Researcher: The starting design is an antibody Fv against a glyoxalase from Gammaproteobacteria.

Target: MREQAENFVMHLLVEDVDAWHRHLSESGLTERFAVRMGDLVDQPWGMREFVLFDPSGVLWHIAQNI

Starting design: VH: QVQLVQSGAEVKKPGSSVKVSCKASGGTFSRFFLSWVRQAPGQGLEWMGWILLVLDFTNYAQKFQGRVIITADESSNTAYMELNSLKSEDTAVYYCAKTDYGGPGGSSSRVKYALDIWGQGTMVTVSS VL: DIVLTQTPLSLPVSLGDQASISCRSSQSLLNSNGNTYLHWYLQKPGQSPKLLIYKVSNRDSGVPDRFSGSGSGTDFTLKISRVEAEDLGVYFCSQLGLLFRTTFGAGTKLELK

Folding the sequences together gives this model.
Amino acid sequence: MREQAENFVMHLLVEDVDAWHRHLSESGLTERFAVRMGDLVDQPWGMREFVLFDPSGVLWHIAQNI
Amino acid sequence: QVQLVQSGAEVKKPGSSVKVSCKASGGTFSRFFLSWVRQAPGQGLEWMGWILLVLDFTNYAQKFQGRVIITADESSNTAYMELNSLKSEDTAVYYCAKTDYGGPGGSSSRVKYALDIWGQGTMVTVSS
Amino acid sequence: DIVLTQTPLSLPVSLGDQASISCRSSQSLLNSNGNTYLHWYLQKPGQSPKLLIYKVSNRDSGVPDRFSGSGSGTDFTLKISRVEAEDLGVYFCSQLGLLFRTTFGAGTKLELK
């Protein structure tokens, strides 16, 4: 009946992930939504990314090719 | 099939504000980006900013920073664009338009990154 | 910000002609992921813009194959192999930049001689 929440993942490919992280951090979203925004990480598969859960529990990967 | 339906035409005096609505019909766009684009009579298209409705998260064109406020009401699938301190050069048709800049499954090759659905436009006339 | 320069601004044609519209960017539009977010829209008189071509060369659903897009880096072209009356209107190129900020070219009016 219920769909699995872990199957709802959004991917956002960007050209400046540091600018996106900064823009989101400055927005006040974590204060309003009780949502955790993760730290920037350089992944071994050539991506720099951070993650974010939206208010419905959907996981976002916001990533830049490096 | 999502359609974007905008509020009706407005006539405003210089120095006032206008708030245009854009409602998604036939679906939801809460995890897509919605842009506002204006077009002065006989002129080209000018991007004003976007909102990601689910987060009430925005980015504005530098020209409009400080004068434009884009907001959303996710429960009604409606976005709003408010433009303050109106001048005669703000006379234009104001469009909302949506795109998906990302999606499930992670393949960027399937995502258009383009404004693929547009509202019908809202004429705003600023005159003394 | 990135500037898109369209030429010509006005393109008078006869029906059945081939038409070619140029869009030139002030900077390369090649992204680190190998994509180029350069798009084309048609606005017919009294209508909203409609997407024609996305990511340089991909026709949107329902767009006839007489429309084709090409280019790379800073130089892009939209071609119409045989102009029909329904193709008349203003063509805009656009690009998606940093923080998904968008700019448009000034437009090219395709009109009958």

How does it sit?

Modeller: All structures and binding outcomes here are predicted, not measured. Numbering is sequential along each chain, with HC and LC marking the binder's heavy and light chains. HC F33, W50 and F57 and LC L99 and F100 gather around the target's helical W20. HC R31 forms a salt bridge with target D54, and LC S32 hydrogen-bonds to target E15. This design is our template until a candidate beats it.

Researcher: What about HC R to Y at position 31, G to Y at 103 and S to F at 108?

Modeller: Besides its salt bridge, HC R31 rests against target M10, V58 and W60. The glycine grazes target M10 and H11, the serine L13. By the model, binding is less likely. No reliable pose emerges, though losing the charge pair may contribute.

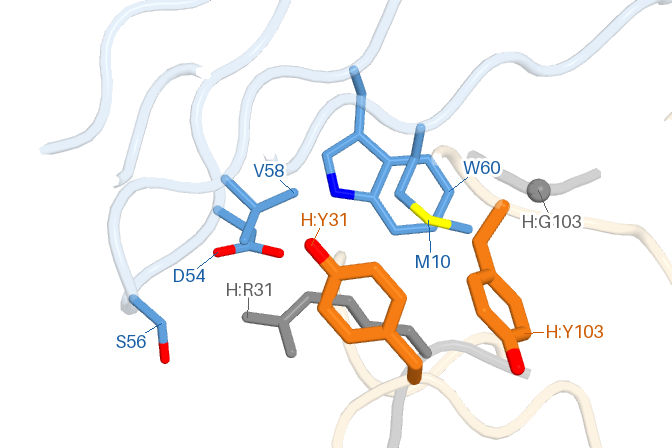
HC R to Y at 31 and G to Y at 103 (old gray, new orange), overlaid on the template near target M10, D54 and W60 (blue). In every panel, a dashed line is a polar contact in that particular model; the discussion ignores those that don't recur across predictions.

Researcher: And just HC R to Y at position 31 and S to F at 108?

Modeller: These replace the same partners of target D54 and L13, sparing the glycine. Predicted binding becomes far less likely, with no dependable structure to show why.

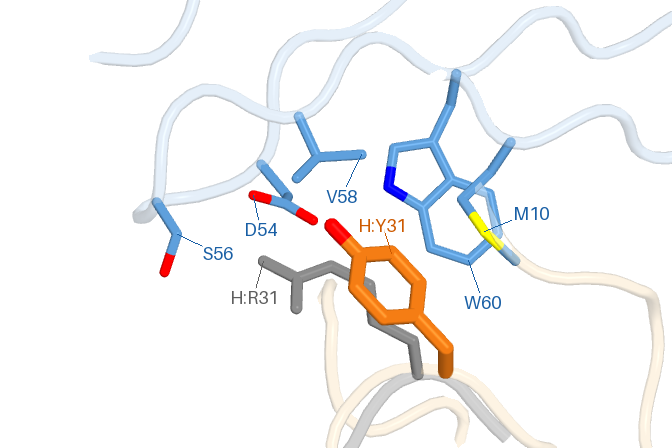
HC R to Y at 31, overlaid near target D54 and W60.

Researcher: HC G to K at position 103, with LC L to H at 99 and F to L at 100?

Modeller: The glycine skims target M10 and H11; the leucine meets A19 and W20, the phenylalanine L12 and W20. The model finds this candidate much less likely to bind. Its placement is uncertain, but a polar ring and a smaller side chain may cover that hydrophobic patch poorly.

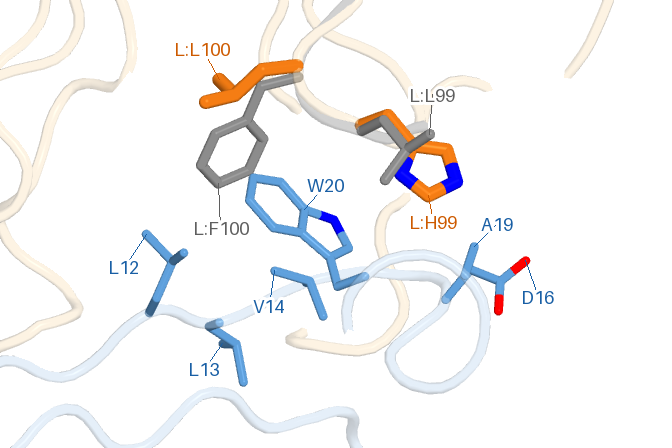
LC L to H at 99 and F to L at 100, overlaid near target L12, A19 and W20.

Researcher: HC L to H at position 52, with LC L to Y at 98 and F to Y at 100?

Modeller: The originals touch target W60, E15 and the L12/W20 patch, respectively. Binding is far less likely in the prediction, and the pose is unresolved. Burying new polar groups could be costly.

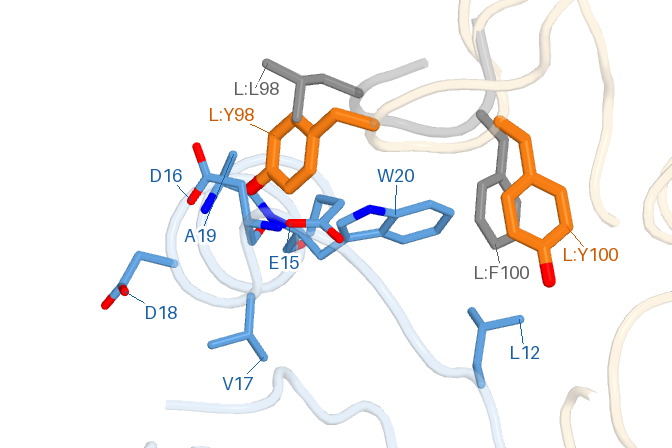
LC L to Y at 98 and F to Y at 100, overlaid near target E15 and W20.

Researcher: Suppose HC takes G to Y at position 103 and S to F at 108?

Modeller: Both small residues lightly touch the target strand carrying H11 and L13. The modelled chance of binding drops sharply, even with HC R31 intact. Without a trustworthy pose, crowding is only a guess.

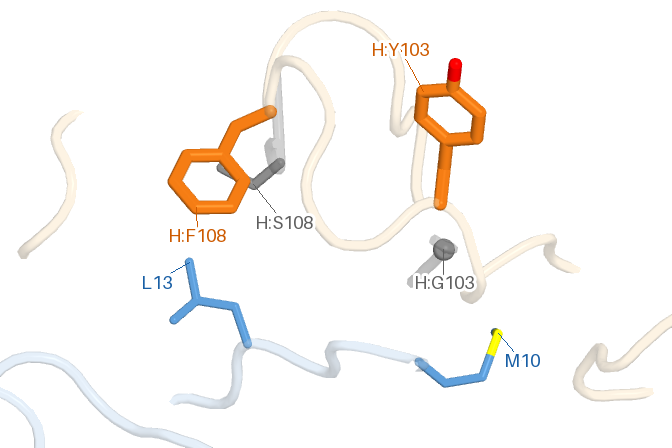
HC G to Y at 103 and S to F at 108, overlaid near target M10 and L13.

Researcher: HC G to Y at position 103 and S to T at 107, plus LC L to S at 98?

Modeller: The glycine brushes target M10 and H11, the serine has no lasting contact, and the leucine lies against target E15. This candidate is more likely to bind, by the model, and becomes the template. HC Y103 leans on target H11, and their backbones hydrogen-bond. HC T107 stays free, while LC S98 grazes target D16. Strand pairing may help, as may removing a greasy side chain from an acidic loop, but no edit is isolated.

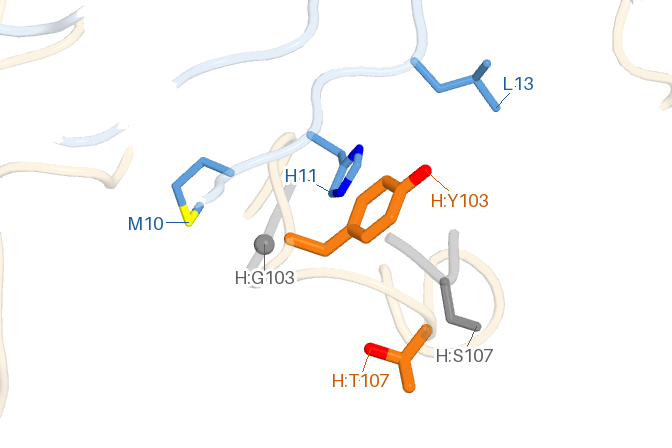
HC G to Y at 103 and S to T at 107, with target M10, H11 and L13.

Researcher: What of HC R to K at position 31 and D to T at 56?

Modeller: The arginine pairs with target D54 and touches V58 and W60; the aspartate meets target F33. The prediction makes binding much less likely and settles on no pose. Lysine keeps the charge, so arginine's shape or the lost aspartate may matter.

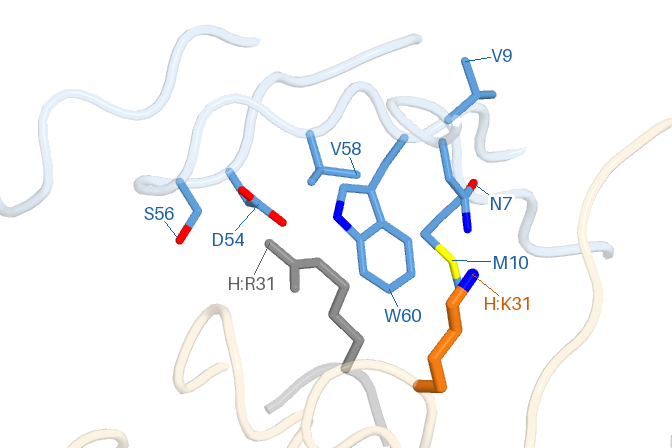
HC R to K at 31, overlaid near target D54, V58 and W60.

Researcher: HC V to I at position 54 and Y to V at 113?

Modeller: The valine sits against target D54, and the tyrosine just reaches target L13. Computed binding is far less likely. With no credible pose, contacts cannot explain it.

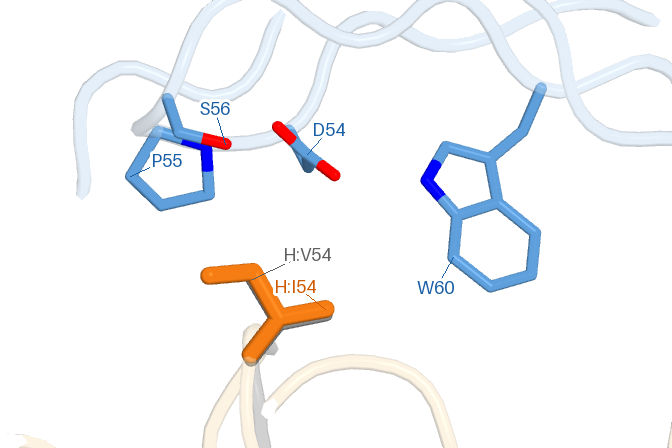
HC V to I at 54, with target D54, P55 and W60.

Researcher: HC R to Y at position 31, alongside LC L to Q at 99?

Modeller: The arginine bridges to target D54, while the leucine covers A19 and W20. The model rates this much less likely to bind and cannot place it reliably. Losing either the charge pair or the nonpolar cover could be responsible.

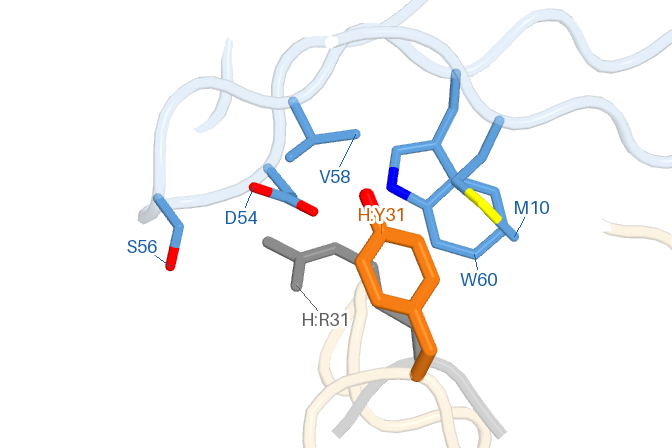
HC R to Y at 31, overlaid near target D54 and W60.

Researcher: How about HC R to W at position 31 and D to A at 56?

Modeller: The arginine contacts target D54, V58 and W60, the aspartate target F33. Again, predicted binding is far less likely. No clear pose distinguishes the effects of removing these charges.

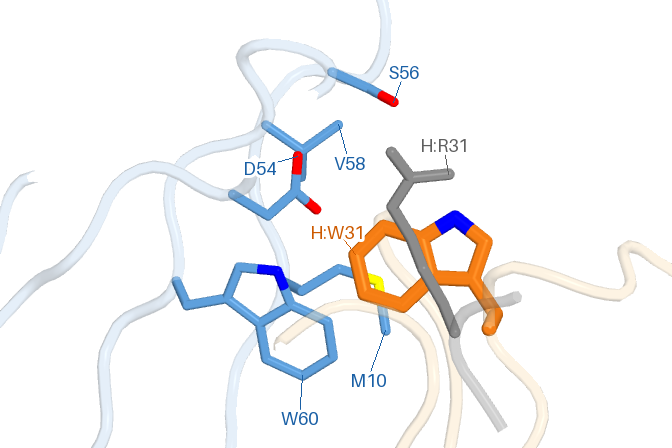
HC R to W at 31, overlaid near target D54 and W60.

Researcher: HC F to Y at position 57 and R to E at 110?

Modeller: The phenylalanine nestles among target W20, H23, L24, S27 and L29; the arginine has no regular partner. This is much less likely to bind, by the model. The geometry is uncertain, but a hydroxyl may suit those leucines poorly, or the charge reversal may disturb the binder's loop.

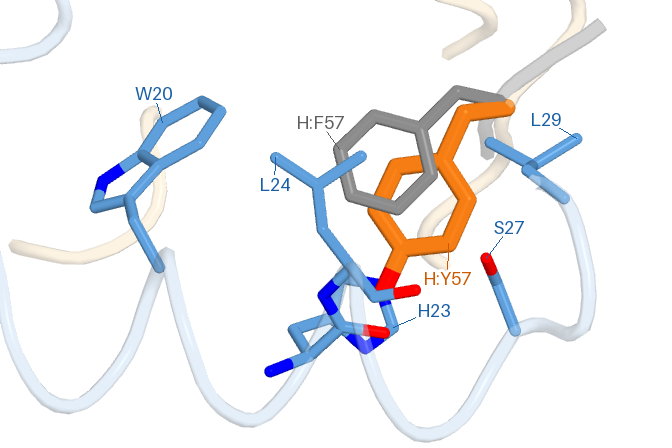
HC F to Y at 57, overlaid near target W20, L24 and L29.

Researcher: HC F to V at position 57 and Y to F at 101?

Modeller: The phenylalanine occupies that same helical patch, and the tyrosine skims target H11 and L12. The model judges binding more likely, so both edits enter the template. HC V57 fits against target L24 and L29, HC N59 gains packing against target H23, and HC F101 remains a glancing contact. A compact hydrophobe may let the loop settle, though either edit could contribute.

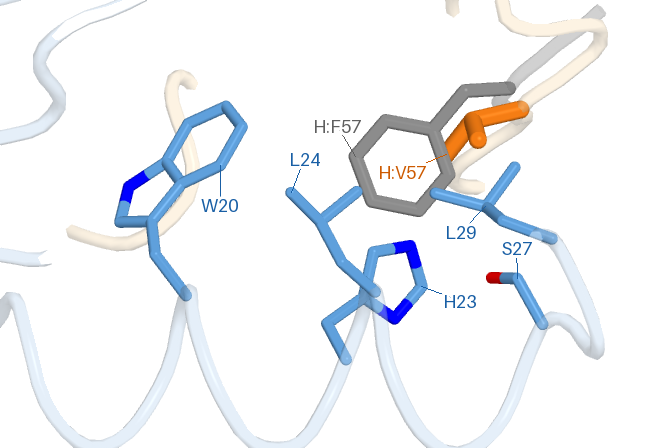
HC F to V at 57, with target H23, L24 and L29.

Researcher: HC P to S at position 104, S to F at 108 and R to E at 110?

Modeller: The proline grazes target V9 through H11, the serine now rests on L13, and the arginine is unengaged. Binding comes out less likely in the model. HC S104 hydrogen-bonds to target V9's backbone, and HC F108 contacts target H11 and L13. However, HC Y103 loses its backbone bond to target H11, and LC N33 leaves target N65. The new contacts may displace more useful ones.

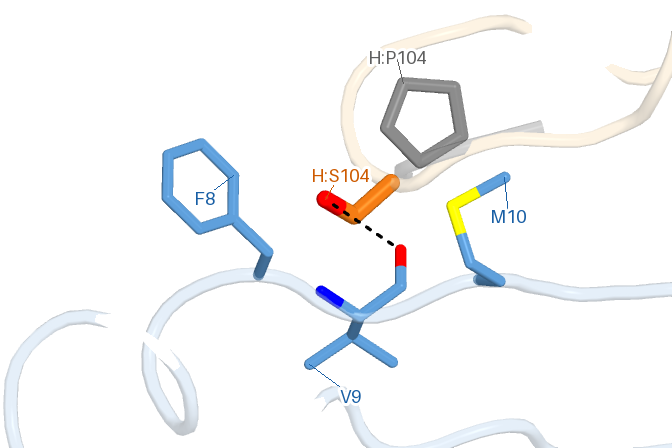
HC P to S at 104, with target F8, V9 and M10.

Researcher: HC L to I at position 34, S to F at 108 and R to E at 110?

Modeller: Only the serine has a steady partner, target L13. This candidate is predicted to be far less likely to bind, with no firm pose. Every candidate carrying HC F108 has lost ground, suggesting excess bulk, though that edit never appears alone.

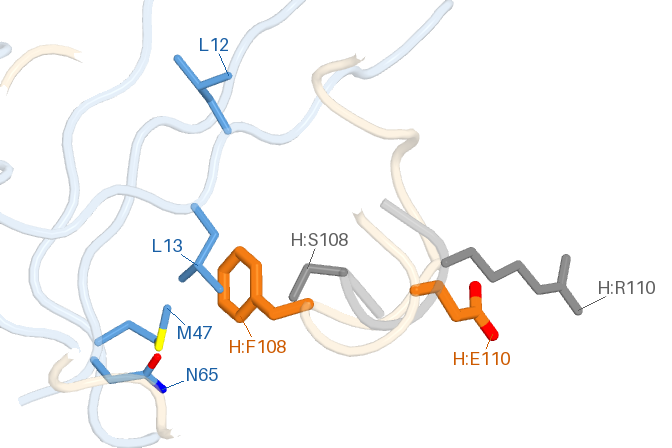
HC S to F at 108 and R to E at 110, overlaid near target L13 and N65.

Researcher: On this template, HC R to Y at position 31 and S to F at 108?

Modeller: Here the arginine touches only target W60, and the serine L13. The model again makes binding much less likely, leaving the pose undetermined. This template already lacks the bridge to target D54, so its loss cannot be the whole explanation.

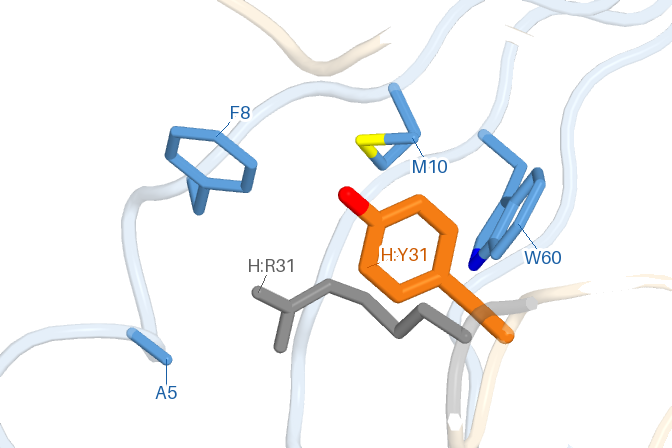
HC R to Y at 31, overlaid near target M10 and W60.

Researcher: HC R to W at position 31, F to V at 33 and P to I at 104?

Modeller: The arginine meets target W60, the phenylalanine L12 and W20, and the proline brushes V9 through H11. Modelled binding is far less likely. HC W31 contacts target F8, M10 and V58 and hydrogen-bonds to D54, while HC I104 reaches target M10. But HC V33 has no stable contact, and LC S32 loses its bonds to target E15. Those losses plausibly outweigh the gains.

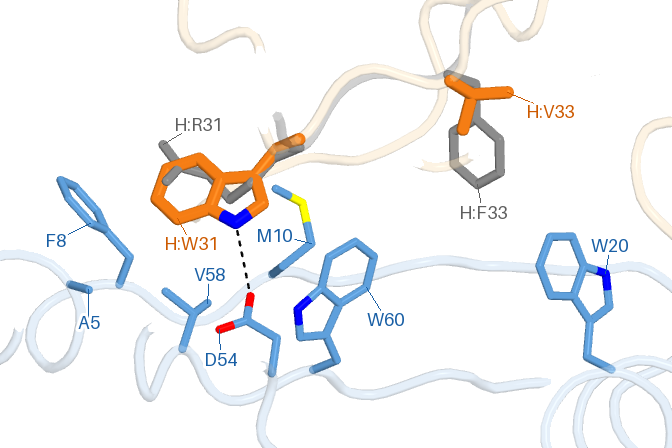
HC R to W at 31 and F to V at 33, with target M10, W20 and D54.

Researcher: HC F to V at position 33 and Y to Q at 103, with LC L to T at 99?

Modeller: The phenylalanine covers target L12 and W20, the tyrosine pairs with H11, and the leucine touches A19, W20 and H23. By the model, this is much less likely to bind. No pose is convincing, but thinner packing around target W20 is a possible cause.

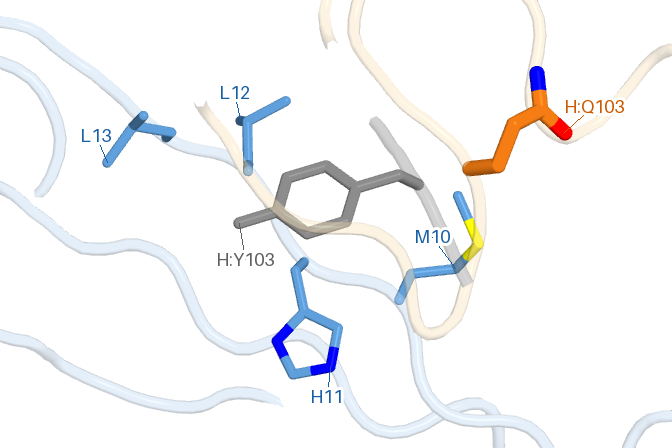
HC Y to Q at 103, overlaid near target H11 and L12.

Researcher: Which design comes out best?

Modeller: The template carrying HC V57, F101, Y103 and T107 with LC S98. It is predicted to be far more likely to bind than the start, with moderate confidence in its interface.

Final design: VH: QVQLVQSGAEVKKPGSSVKVSCKASGGTFSRFFLSWVRQAPGQGLEWMGWILLVLDVTNYAQKFQGRVIITADESSNTAYMELNSLKSEDTAVYYCAKTDFGYPGGTSSRVKYALDIWGQGTMVTVSS VL: DIVLTQTPLSLPVSLGDQASISCRSSQSLLNSNGNTYLHWYLQKPGQSPKLLIYKVSNRDSGVPDRFSGSGSGTDFTLKISRVEAEDLGVYFCSQLGSLFRTTFGAGTKLELK

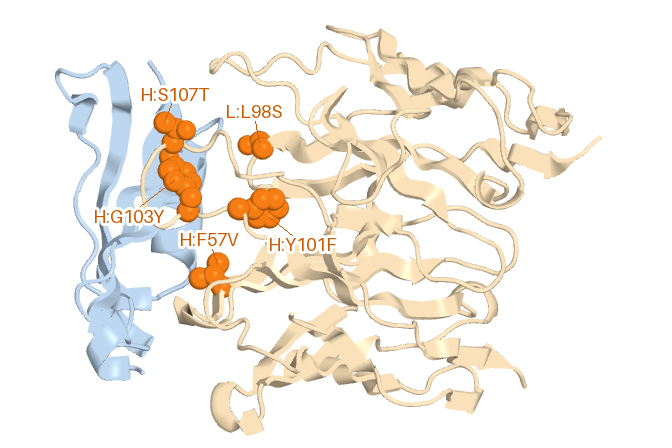
The final complex, with the target pale blue, the binder pale orange and changed side chains as orange spheres.

Researcher: What does this target want from a binder?

Modeller: The predictions favor hydrophobic cover around target L12 and W20, from aromatic HC F33, HC W50 and LC F100 plus aliphatic LC L99. They favor compact HC V57 against target L24 and L29, and HC Y103 pairing backbones with target H11. Polar anchors come from LC S32 to target E15 and a salt bridge from HC D56 to target R32.

They also favor keeping arginine at HC 31, while avoiding bulk at HC 108 and smaller or more polar replacements at HC 33, LC 99 and LC 100. Because the edits come in groups, each positional preference remains an inference.